The target was a CBS domain-containing protein from Actinomadura: MQARDIAIQVPTVTRDDSIAHAIQVMALGRLPGLIVVDEAQRPEVVLPGTQVLRLAVPVAYQEDPALTRTVDEAHADVFWHEIRDRKVGDCLDKHTPRPVIVRSSATLLELATVMARQRSPLVAVVDDAGLLTGAVILDRLLSALALSGPEG

The starting binder was a nanobody of 123 residues: QVQLVETGGGLVQPGGSLRLSCTASGFTFDTISMNWVRQAPGKGLEWLSRIIGLIGDTKYADSVKGRFTISRDNAKNTLYLQMNSLQPDDTAVYFCARSLSIGGTYISGMDSWGQGTQVTVSS

Backbone model:
């Protein structure tokens, strides 16, 4: 069984997409994270869901979370309206890590190794030209491993 | 296999209206962003509109904003383009196309295309 056998089609985002749209698609699609692609559909970044939250949380609060306890509930409830139109690309760090990717022929062992080592709940699947063809999410990998487990 | 089939093209007088349909099969339609693109005689491809999968947010090229409306019916796996106030320069072959990316107008990011339907606006 290979990555192509368990990969799913997932919506992706580009650097020009709004953070609001990115989070809404992730939430409604029940995705454990997002894949950011360039104009040619090459993966640039694979973001676990908590890393997508980093795009939305102001840097000051990420550096000093105690500041959030000085914000009353009413102001906290509306923070989303202040950041929703920011672009994904404007929020990505200069030190964007290499995307978590595999080829479509990757084995279950390779997928498990990559996900465990990178601590990522999803992996981008690419073709021989490096173009995104799908993603393997952790739930799908675990299901495949459970069905392929030793008899006994 | 992915299949997209456009229908609803034809001849219409200037100022008229036309509704194009695109029936999709071979993929999970409701999660995928869909686009309309046209090609006028002797010209390149022009992106017209897209609708984001799941959330249904729409975007339009300036050339058609206010006159064209993109919509989808996920129960019927069908994408629509309502075209109003048609003018002779809207004459083109109209294609539906899918993109795995939700954003952008990048034709290079569209991985599957229909065969197109001809729209002719003429007196």
């Amino acid at each position: 069984m290979q990555a192509r056998d368990i990969a799913i089609q997932v919506p992706t985002v580009t650097r020009d997409d709004s953070i609001a749209h990115a989070i809404q698609v992730m939430a409604l699609g029940r995705l454990p994270g997002l894949i950011v692609v360039d104009e040619a559909q090459r993966p640039e970044v694979v973001l676990p869901g908590t890393q997508v939250l980093r795009l939305a949380v102001p840097v000051a609060y990420q550096e000093d979370p105690a500041l959030t306890r000085t914000v009353d509930e009413a102001h906290a409830d509306v923070f989303w309206h202040e950041i929703r139109d920011r672009k994904v690309g404007d929020c990505l760090d200069k030190h964007t890590p290499r995307p978590v990717i595999v080829r479509s022929s990757a084995t279950l062992l390779e997928l498990a190794t990559v996900m465990a080592r990178q601590r990522s709940p999803l992996v981008a699947v690419v073709d021989d030209a490096g173009l995104l063809t799908g993603a393997v999410i952790l739930d799908r990998l675990l299901s495949a491993l459970a069905l392929s487990g030793p008899e006994g | 296999q992915v299949q997209l089939v456009e229908t609803g093209g034809g001849l219409v007088q200037p100022g008229g209206s036309l509704r194009l349909s695109c029936t999709a099969s071979g993929f999970t339609f409701d999660t995928i962003s869909m686009n309309w693109v046209r090609q006028a005689p002797g010209k390149g491809l022009e992106w017209l509109s897209r609708i984001i999968g799941l959330i249904g947010d729409t975007k339009y090229a300036d050339s058609v904003k206010g006159r064209f409306t993109i919509s989808r019916d996920n129960a019927k796996n069908t994408l629509y383009l309502q075209m109003n106030s048609l003018q002779p320069d809207d004459t083109a072959v109209y294609f539906c196309a899918r993109s795995l990316s939700i954003g952008g107008t990048y034709i290079s990011g569209m991985d599957s295309w229909g065969q197109g339907t001809q729209v002719t606006v003429s007196s």

The site comprised a target helix bearing His21, Gln24, Val25 and Leu28, a loop including Pro11, Thr12, Val13 and Asp17, and a second loop carrying Glu39. The binder's CDR2 lay against the helix, while CDR3 followed the loops and also reached the helix. Residues are numbered sequentially along each chain, without an antibody numbering scheme. All structures and binding effects were computed, and none was measured.

## Design 1: Positions 100, 101 and 109

The Leu100Ile + Ser101Gln + Gly109Thr variant was expected to bind more weakly than the baseline, initially the starting nanobody. The backbones of binder Leu100 and Ser101 had hydrogen-bonded to target Thr12, while Gly109 grazed target Glu39 and Gln41. The variant could not be placed reliably, and no single change could be blamed.

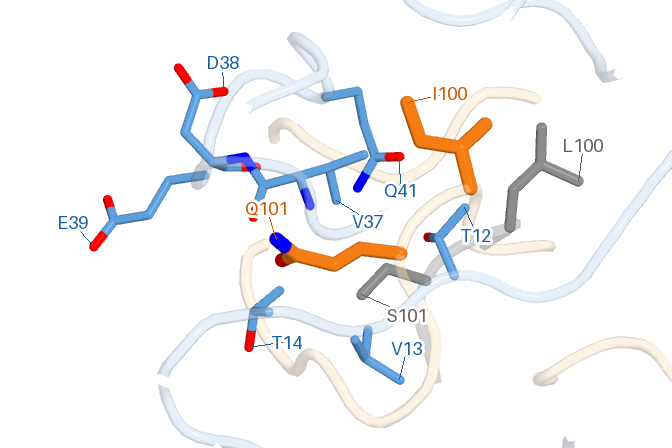
Ser101Gln and Leu100Ile are overlaid on the earlier pose near target Thr12 and Gln41, with old side chains gray, new ones orange and target residues blue. Only one of the repeated predictions is pictured each time, with dashes for its possible hydrogen bonds; the text follows the consensus of the predictions, so the two can differ.

## Design 2: Position 102

With Ile102His introduced, predicted affinity fell. Binder Ile102 had nestled among target Pro11, Val13, Asp17, His21 and Val25, its backbone bonded to that of Thr12. The new contacts were uncertain, but a flat, polar ring probably suited this partly hydrophobic pocket poorly.

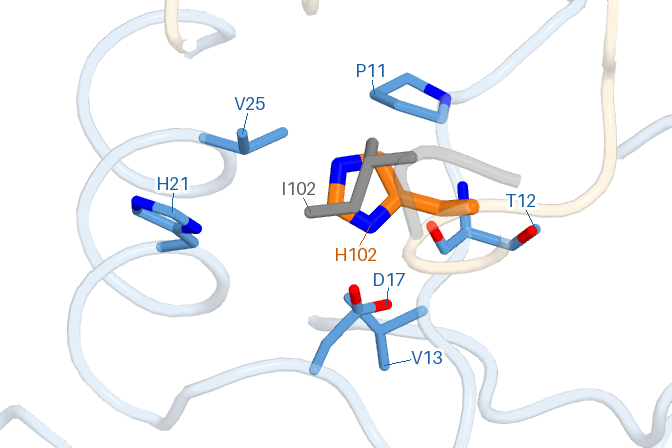
Ile102His is overlaid on the earlier pose among target Val13, His21 and Val25.

## Design 3: Positions 54, 55 and 109

Here Leu54Asp + Ile55Leu + Gly109Leu was examined. Modelled binding was diminished. Binder Leu54 and Ile55 had covered the target helix, both touching Leu28, whereas Gly109 was peripheral. No dependable complex emerged. A charge beside target Leu28 may have been costly, although that change was not isolated.

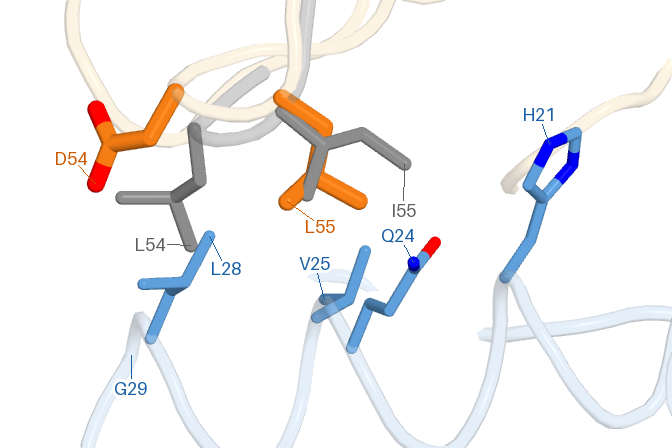
Ile55Leu and Leu54Asp are superimposed on the earlier pose beside target Val25 and Leu28.

## Design 4: Position 57

Asp57Tyr amounted to a predicted loss for binding. Binder Asp57 had rested against target His21 and hydrogen-bonded to it. The variant's placement was unresolved, but the much larger tyrosine may have been hard to accommodate beside the histidine ring.

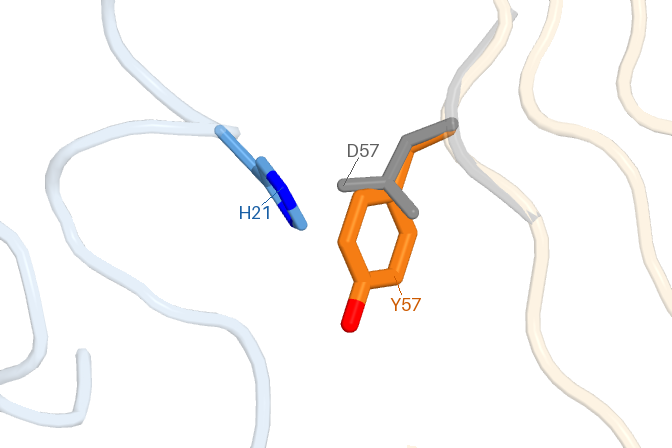
Asp57Tyr is overlaid on the earlier pose next to target His21.

## Design 5: Position 100

Calculations indicated that Leu100Arg disfavored complex formation. Binder Leu100 had held target Thr12 through backbone atoms, which arginine also possesses. With no trustworthy model of the variant, the contacts did not explain the loss, and the starting nanobody remained the baseline.

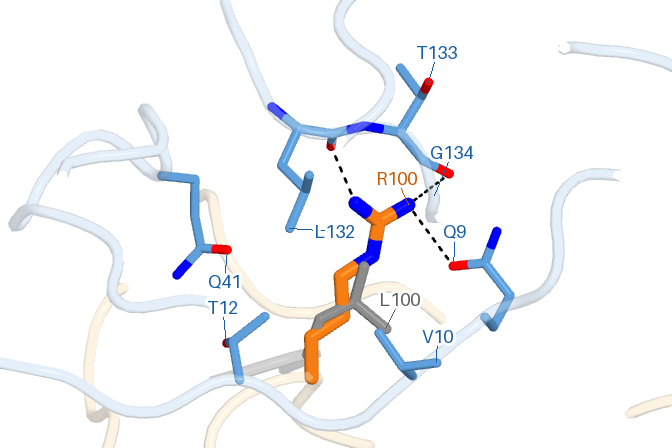
Leu100Arg is shown with target Val10, Thr12 and Gln41.

## Design 6: Position 106

Predicted engagement of the target by the Tyr106Arg variant intensified. In CDR3, Tyr106 had hydrogen-bonded to target Asp16 and leaned on Glu39. Arginine gave up the Asp16 bond but stayed against Glu39 and formed a salt bridge with it, suggesting that a long, positive side chain suited this acidic edge.

Elsewhere, binder Leu54 gained contact with target Val25, binder Ile102 reached target Ala22, and binder Ser101 added a hydrogen bond to target Thr12. This design became the baseline.

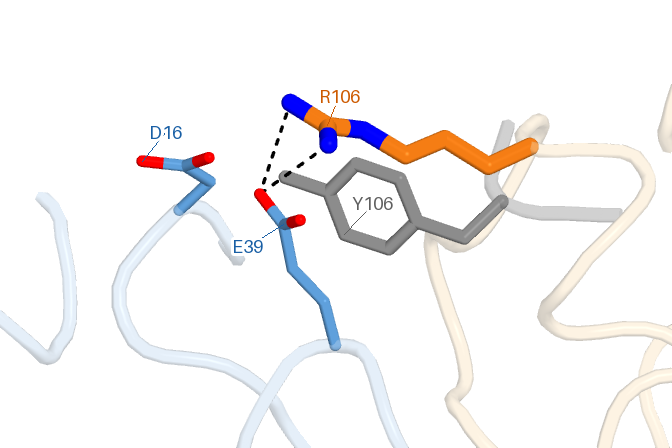
Tyr106Arg appears beside target Asp16 and Glu39.

## Design 7: Position 32

The Ile32Phe variant was expected to bind far more weakly than the new baseline. Ile32, in CDR1, had only brushed target Pro11, and the phenylalanine could not be located with confidence. So slight an original contact did not account for so large a loss.

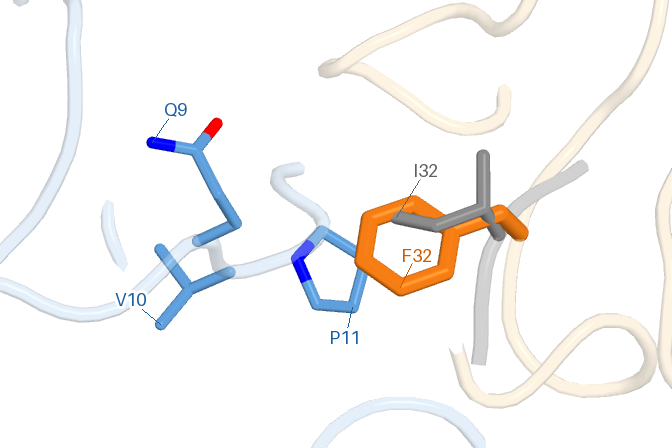
Ile32Phe is shown near target Gln9, Val10 and Pro11.

## Design 8: Position 102

With Ile102Thr introduced, computed affinity fell sharply. Binder Ile102 had bridged Val13 and Asp17 of the target loop and His21, Ala22 and Val25 of the helix. Threonine is similarly branched but smaller and polar, so it probably filled this space less well, though its contacts remained undetermined.

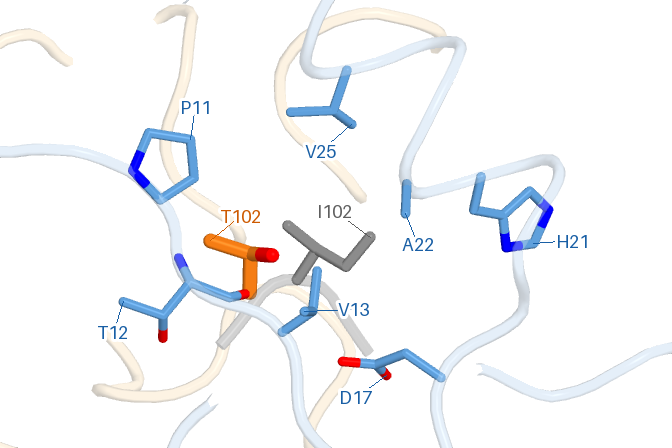
Ile102Thr is laid onto the earlier pose among target Val13, His21, Ala22 and Val25.

## Design 9: Position 57

Here Asp57Tyr was examined in the presence of Arg106. Predicted binding was greatly diminished. Binder Asp57 still touched and hydrogen-bonded to target His21 in the baseline, and the variant had no well-defined binding mode. The change in CDR3 had evidently not made tyrosine acceptable here.

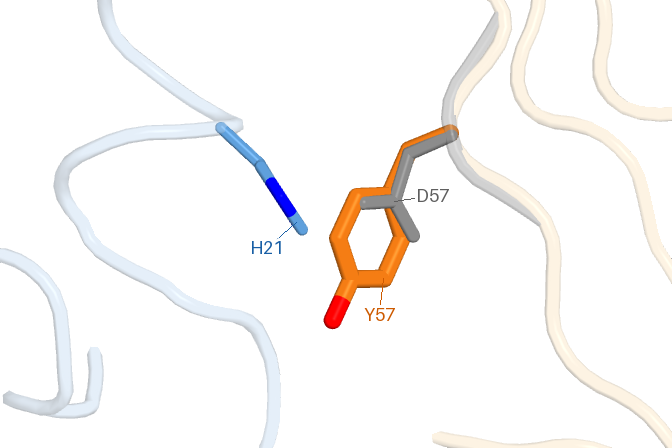
Asp57Tyr is superimposed on the earlier pose beside target His21.

## Design 10: Positions 54, 55 and 57

Leu54Ile + Ile55Tyr + Asp57Ile represented a large predicted loss for binding. The original CDR2 residues had together spanned the target helix from His21 to Leu28. No reliable arrangement was found for their replacements. Shape may have mattered more than hydrophobicity alone, but the three effects could not be separated.

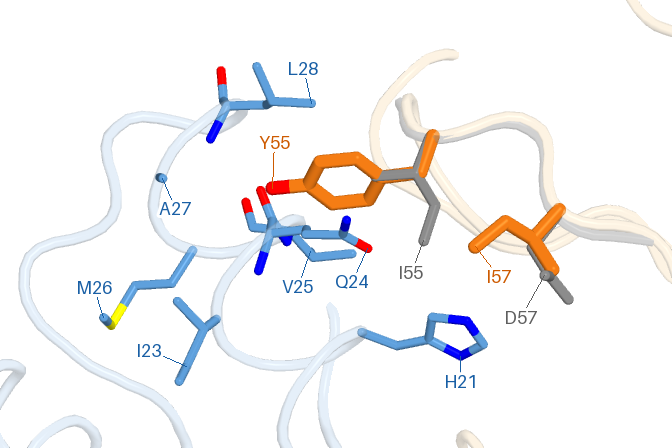
Ile55Tyr and Asp57Ile are overlaid on the earlier pose along target His21, Gln24 and Leu28.

## Design 11: Position 104

Calculations indicated that Gly104Thr favored complex formation. Glycine and threonine alike made only glancing contact from CDR3 to target Asp17, and binder Ile102 lost its contact with target Ala22, so the contacts did not explain the gain. Threonine, having less backbone freedom, may have steadied the loop. It joined Arg106 in the baseline.

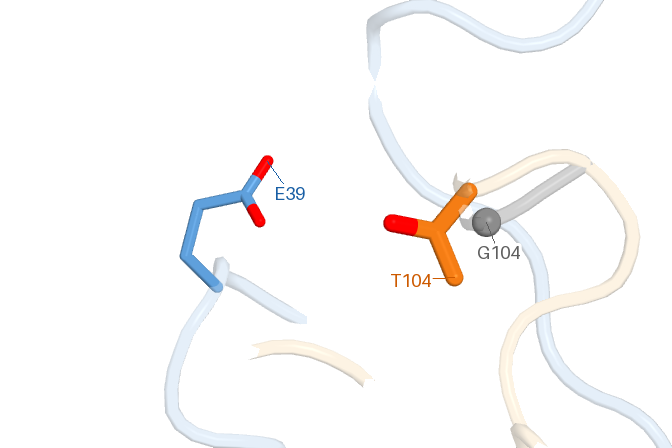
Gly104Thr is shown with target Glu39.

## Design 12: Position 57

Modelled engagement of the target by the Asp57Arg variant waned markedly. A short, acidic partner for target His21 had become long and positive, and the resulting geometry was uncertain. Since neutral tyrosine had also fared badly, bulk was as plausible a cause as charge.

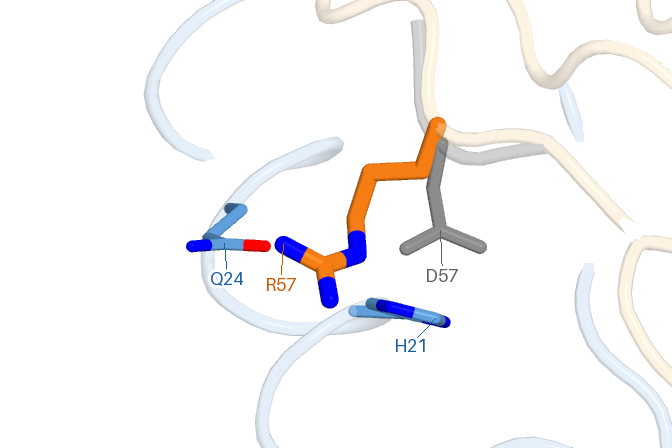
Asp57Arg is laid onto the earlier pose near target His21 and Gln24.

## Design 13: Positions 55, 102 and 108

The Ile55Gln + Ile102His + Ser108Arg variant was expected to bind much more weakly than the baseline. Both binder isoleucines had pressed against target His21 and Val25, while Ser108 scarcely reached target Glu39. The new interface was unresolved. Ile102His had already been unfavorable alone and probably contributed.

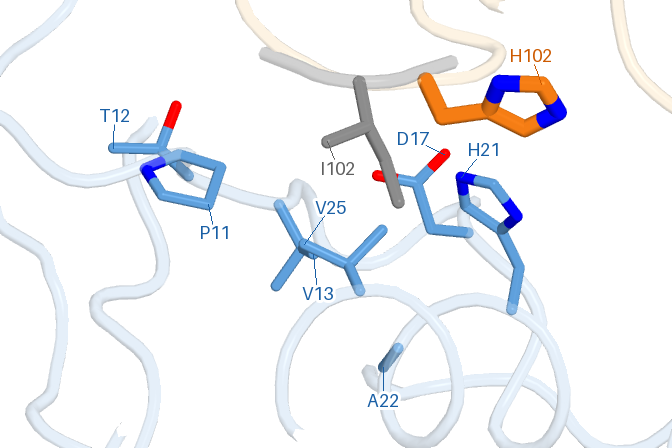
Ile102His appears among target Val13, Asp17, His21 and Val25.

## Design 14: Positions 52, 54 and 101

With Ile52Val + Leu54His + Ser101Phe introduced, predicted affinity dropped steeply. Binder Ile52 had touched target His21, Leu54 had met target Val25, Leu28 and Gly29, and Ser101 had hydrogen-bonded to target Thr12 and Gln41. Poorer helix packing or removal of the hydroxyl could have been responsible, but no credible complex was available to distinguish them.

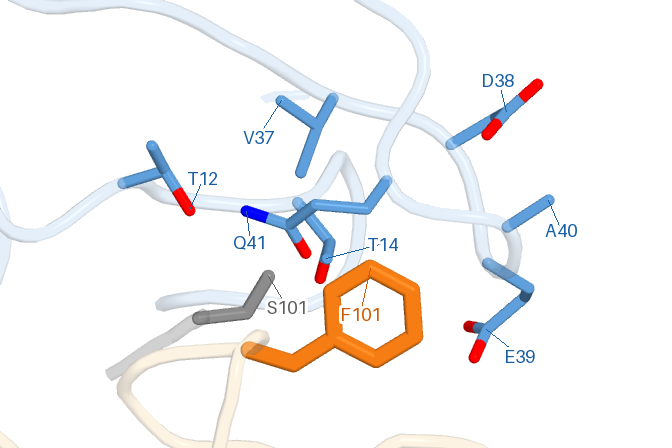
Ser101Phe is overlaid on the earlier pose near target Thr12, Val37 and Gln41.

## Design 15: Position 101

Here Ser101Tyr was examined. Computed binding was severely diminished. The small binder serine had bonded to both Thr12 and Gln41 of the target. Tyrosine carries its hydroxyl beyond a bulky ring and probably could not do the same, although its position was not established.

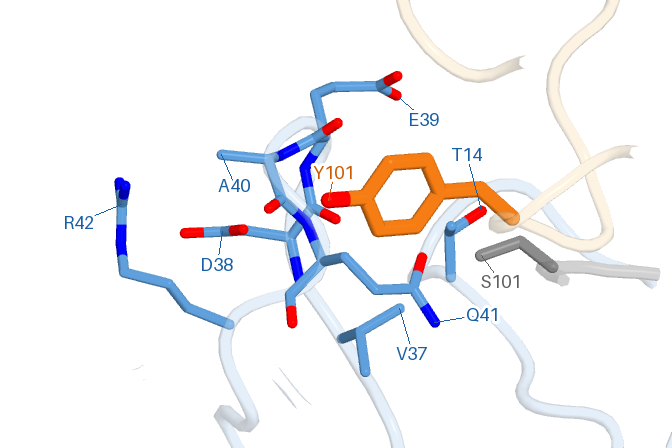
Ser101Tyr is superimposed on the earlier pose near target Thr14, Val37 and Gln41.

## Design 16: Positions 31, 32 and 101

Thr31Leu + Ile32Phe + Ser101Thr amounted to a predicted gain for binding. Binder Ile32 had lacked any steady contact, whereas Phe32 lay against target Gln9, Val10 and Pro11. Binder Thr101 kept the hydrogen bonds to target Thr12 and Gln41 and, with one more methyl group, also met Val13 and Thr14. Binder Leu31 remained marginal, skimming target Gly29 as well as Pro11.

Three interactions disappeared: binder Leu54 left target Val25, Asp57 lost its hydrogen bond to target His21, and Leu100 lost one backbone bond to target Thr12. Because Ile32Phe alone had been strongly unfavorable on an earlier baseline, its value apparently depended on other binder residues. No change could take sole credit, and all three were carried forward.

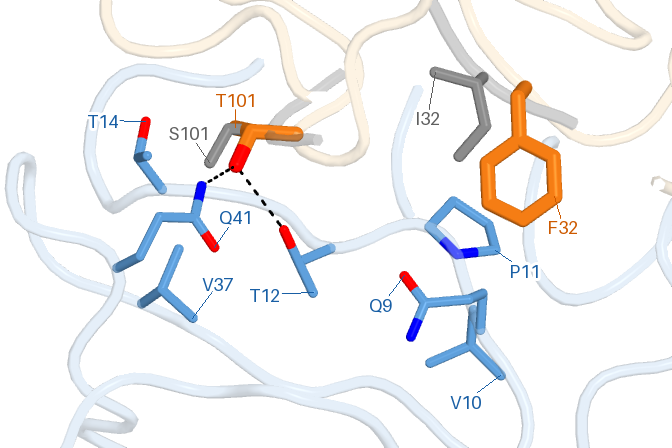
Ser101Thr and Ile32Phe are shown with target Gln9, Val10, Pro11, Thr12, Thr14 and Gln41.

## Design 17: Position 101

Calculations indicated that Thr101Pro strongly disfavored complex formation. Proline has no hydroxyl to offer target Thr12 or Gln41, and its ring may have distorted the binder backbone that paired with Thr12 on either side. Without a dependable structure, both explanations remained inferences.

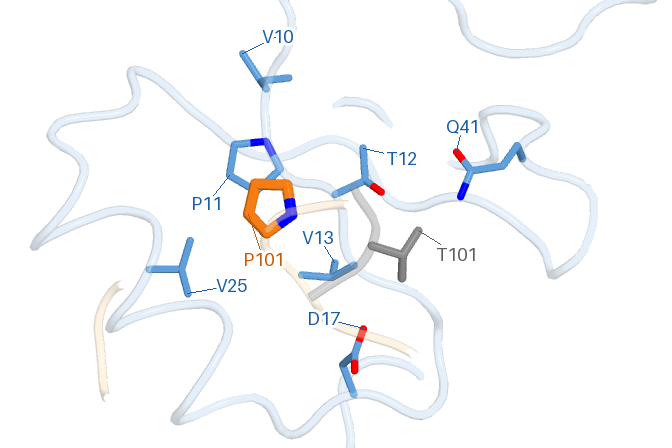
Thr101Pro is laid onto the earlier pose beside target Thr12, Val13 and Gln41.

## Design 18: Position 102

Predicted engagement of the target by the Ile102Gln variant waned greatly. Binder Ile102 had still occupied the space among target Val13, Asp17, His21 and Val25. Glutamine could not be placed securely, but like histidine and threonine it is polar, which suggested a need for hydrocarbon here.

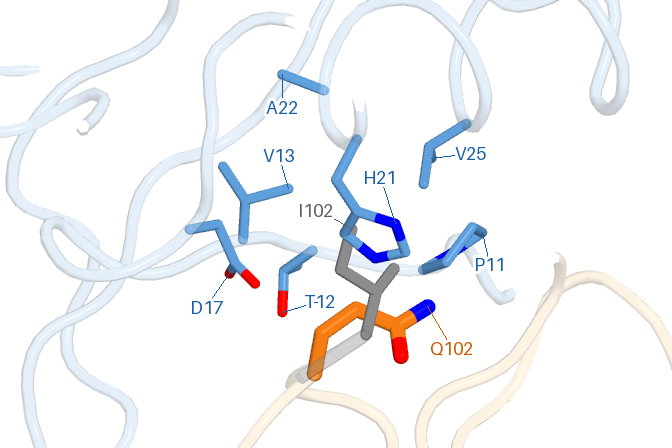
Ile102Gln appears among target Val13, His21 and Val25.

## The final design and the target's preferences

Design 16 was the best overall, carrying Thr31Leu + Ile32Phe + Ser101Thr + Gly104Thr + Tyr106Arg. Its interface was modelled with confidence, and it was predicted to bind far better than the starting nanobody.

Its sequence was: QVQLVETGGGLVQPGGSLRLSCTASGFTFDLFSMNWVRQAPGKGLEWLSRIIGLIGDTKYADSVKGRFTISRDNAKNTLYLQMNSLQPDDTAVYFCARSLTIGTTRISGMDSWGQGTQVTVSS

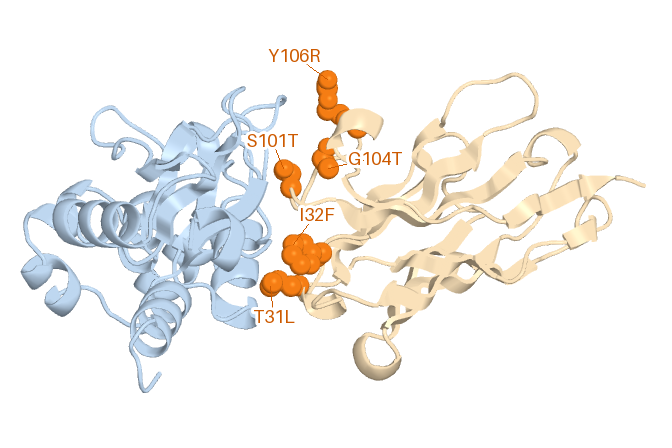
The whole final complex is shown with the target pale blue, the binder pale orange and side chains that differ from the start as orange spheres.

The predictions favored a CDR3 whose backbone bonded to target Thr12 at positions 100 and 102 and to target Asp17 at Gly103. Its preferred side chains were leucine at 100, a small hydroxyl-bearing residue at 101, hydrophobic isoleucine at 102 between the target's loop and helix, and arginine at 106 opposite target Glu39. Threonine was preferred to glycine at 104. In CDR2, aliphatic Ile52, Leu54 and Ile55 covered the helix, with compact Asp57 beside target His21. Binder Phe32 extended the interface, but was favored only in a design that also carried Leu31, Thr101 and Thr104.

The predictions argued against polar residues at binder position 102, aromatic rings or proline at 101, arginine at 100 and large side chains at 57. Every combination that altered the aliphatic residues of CDR2 was also disfavored.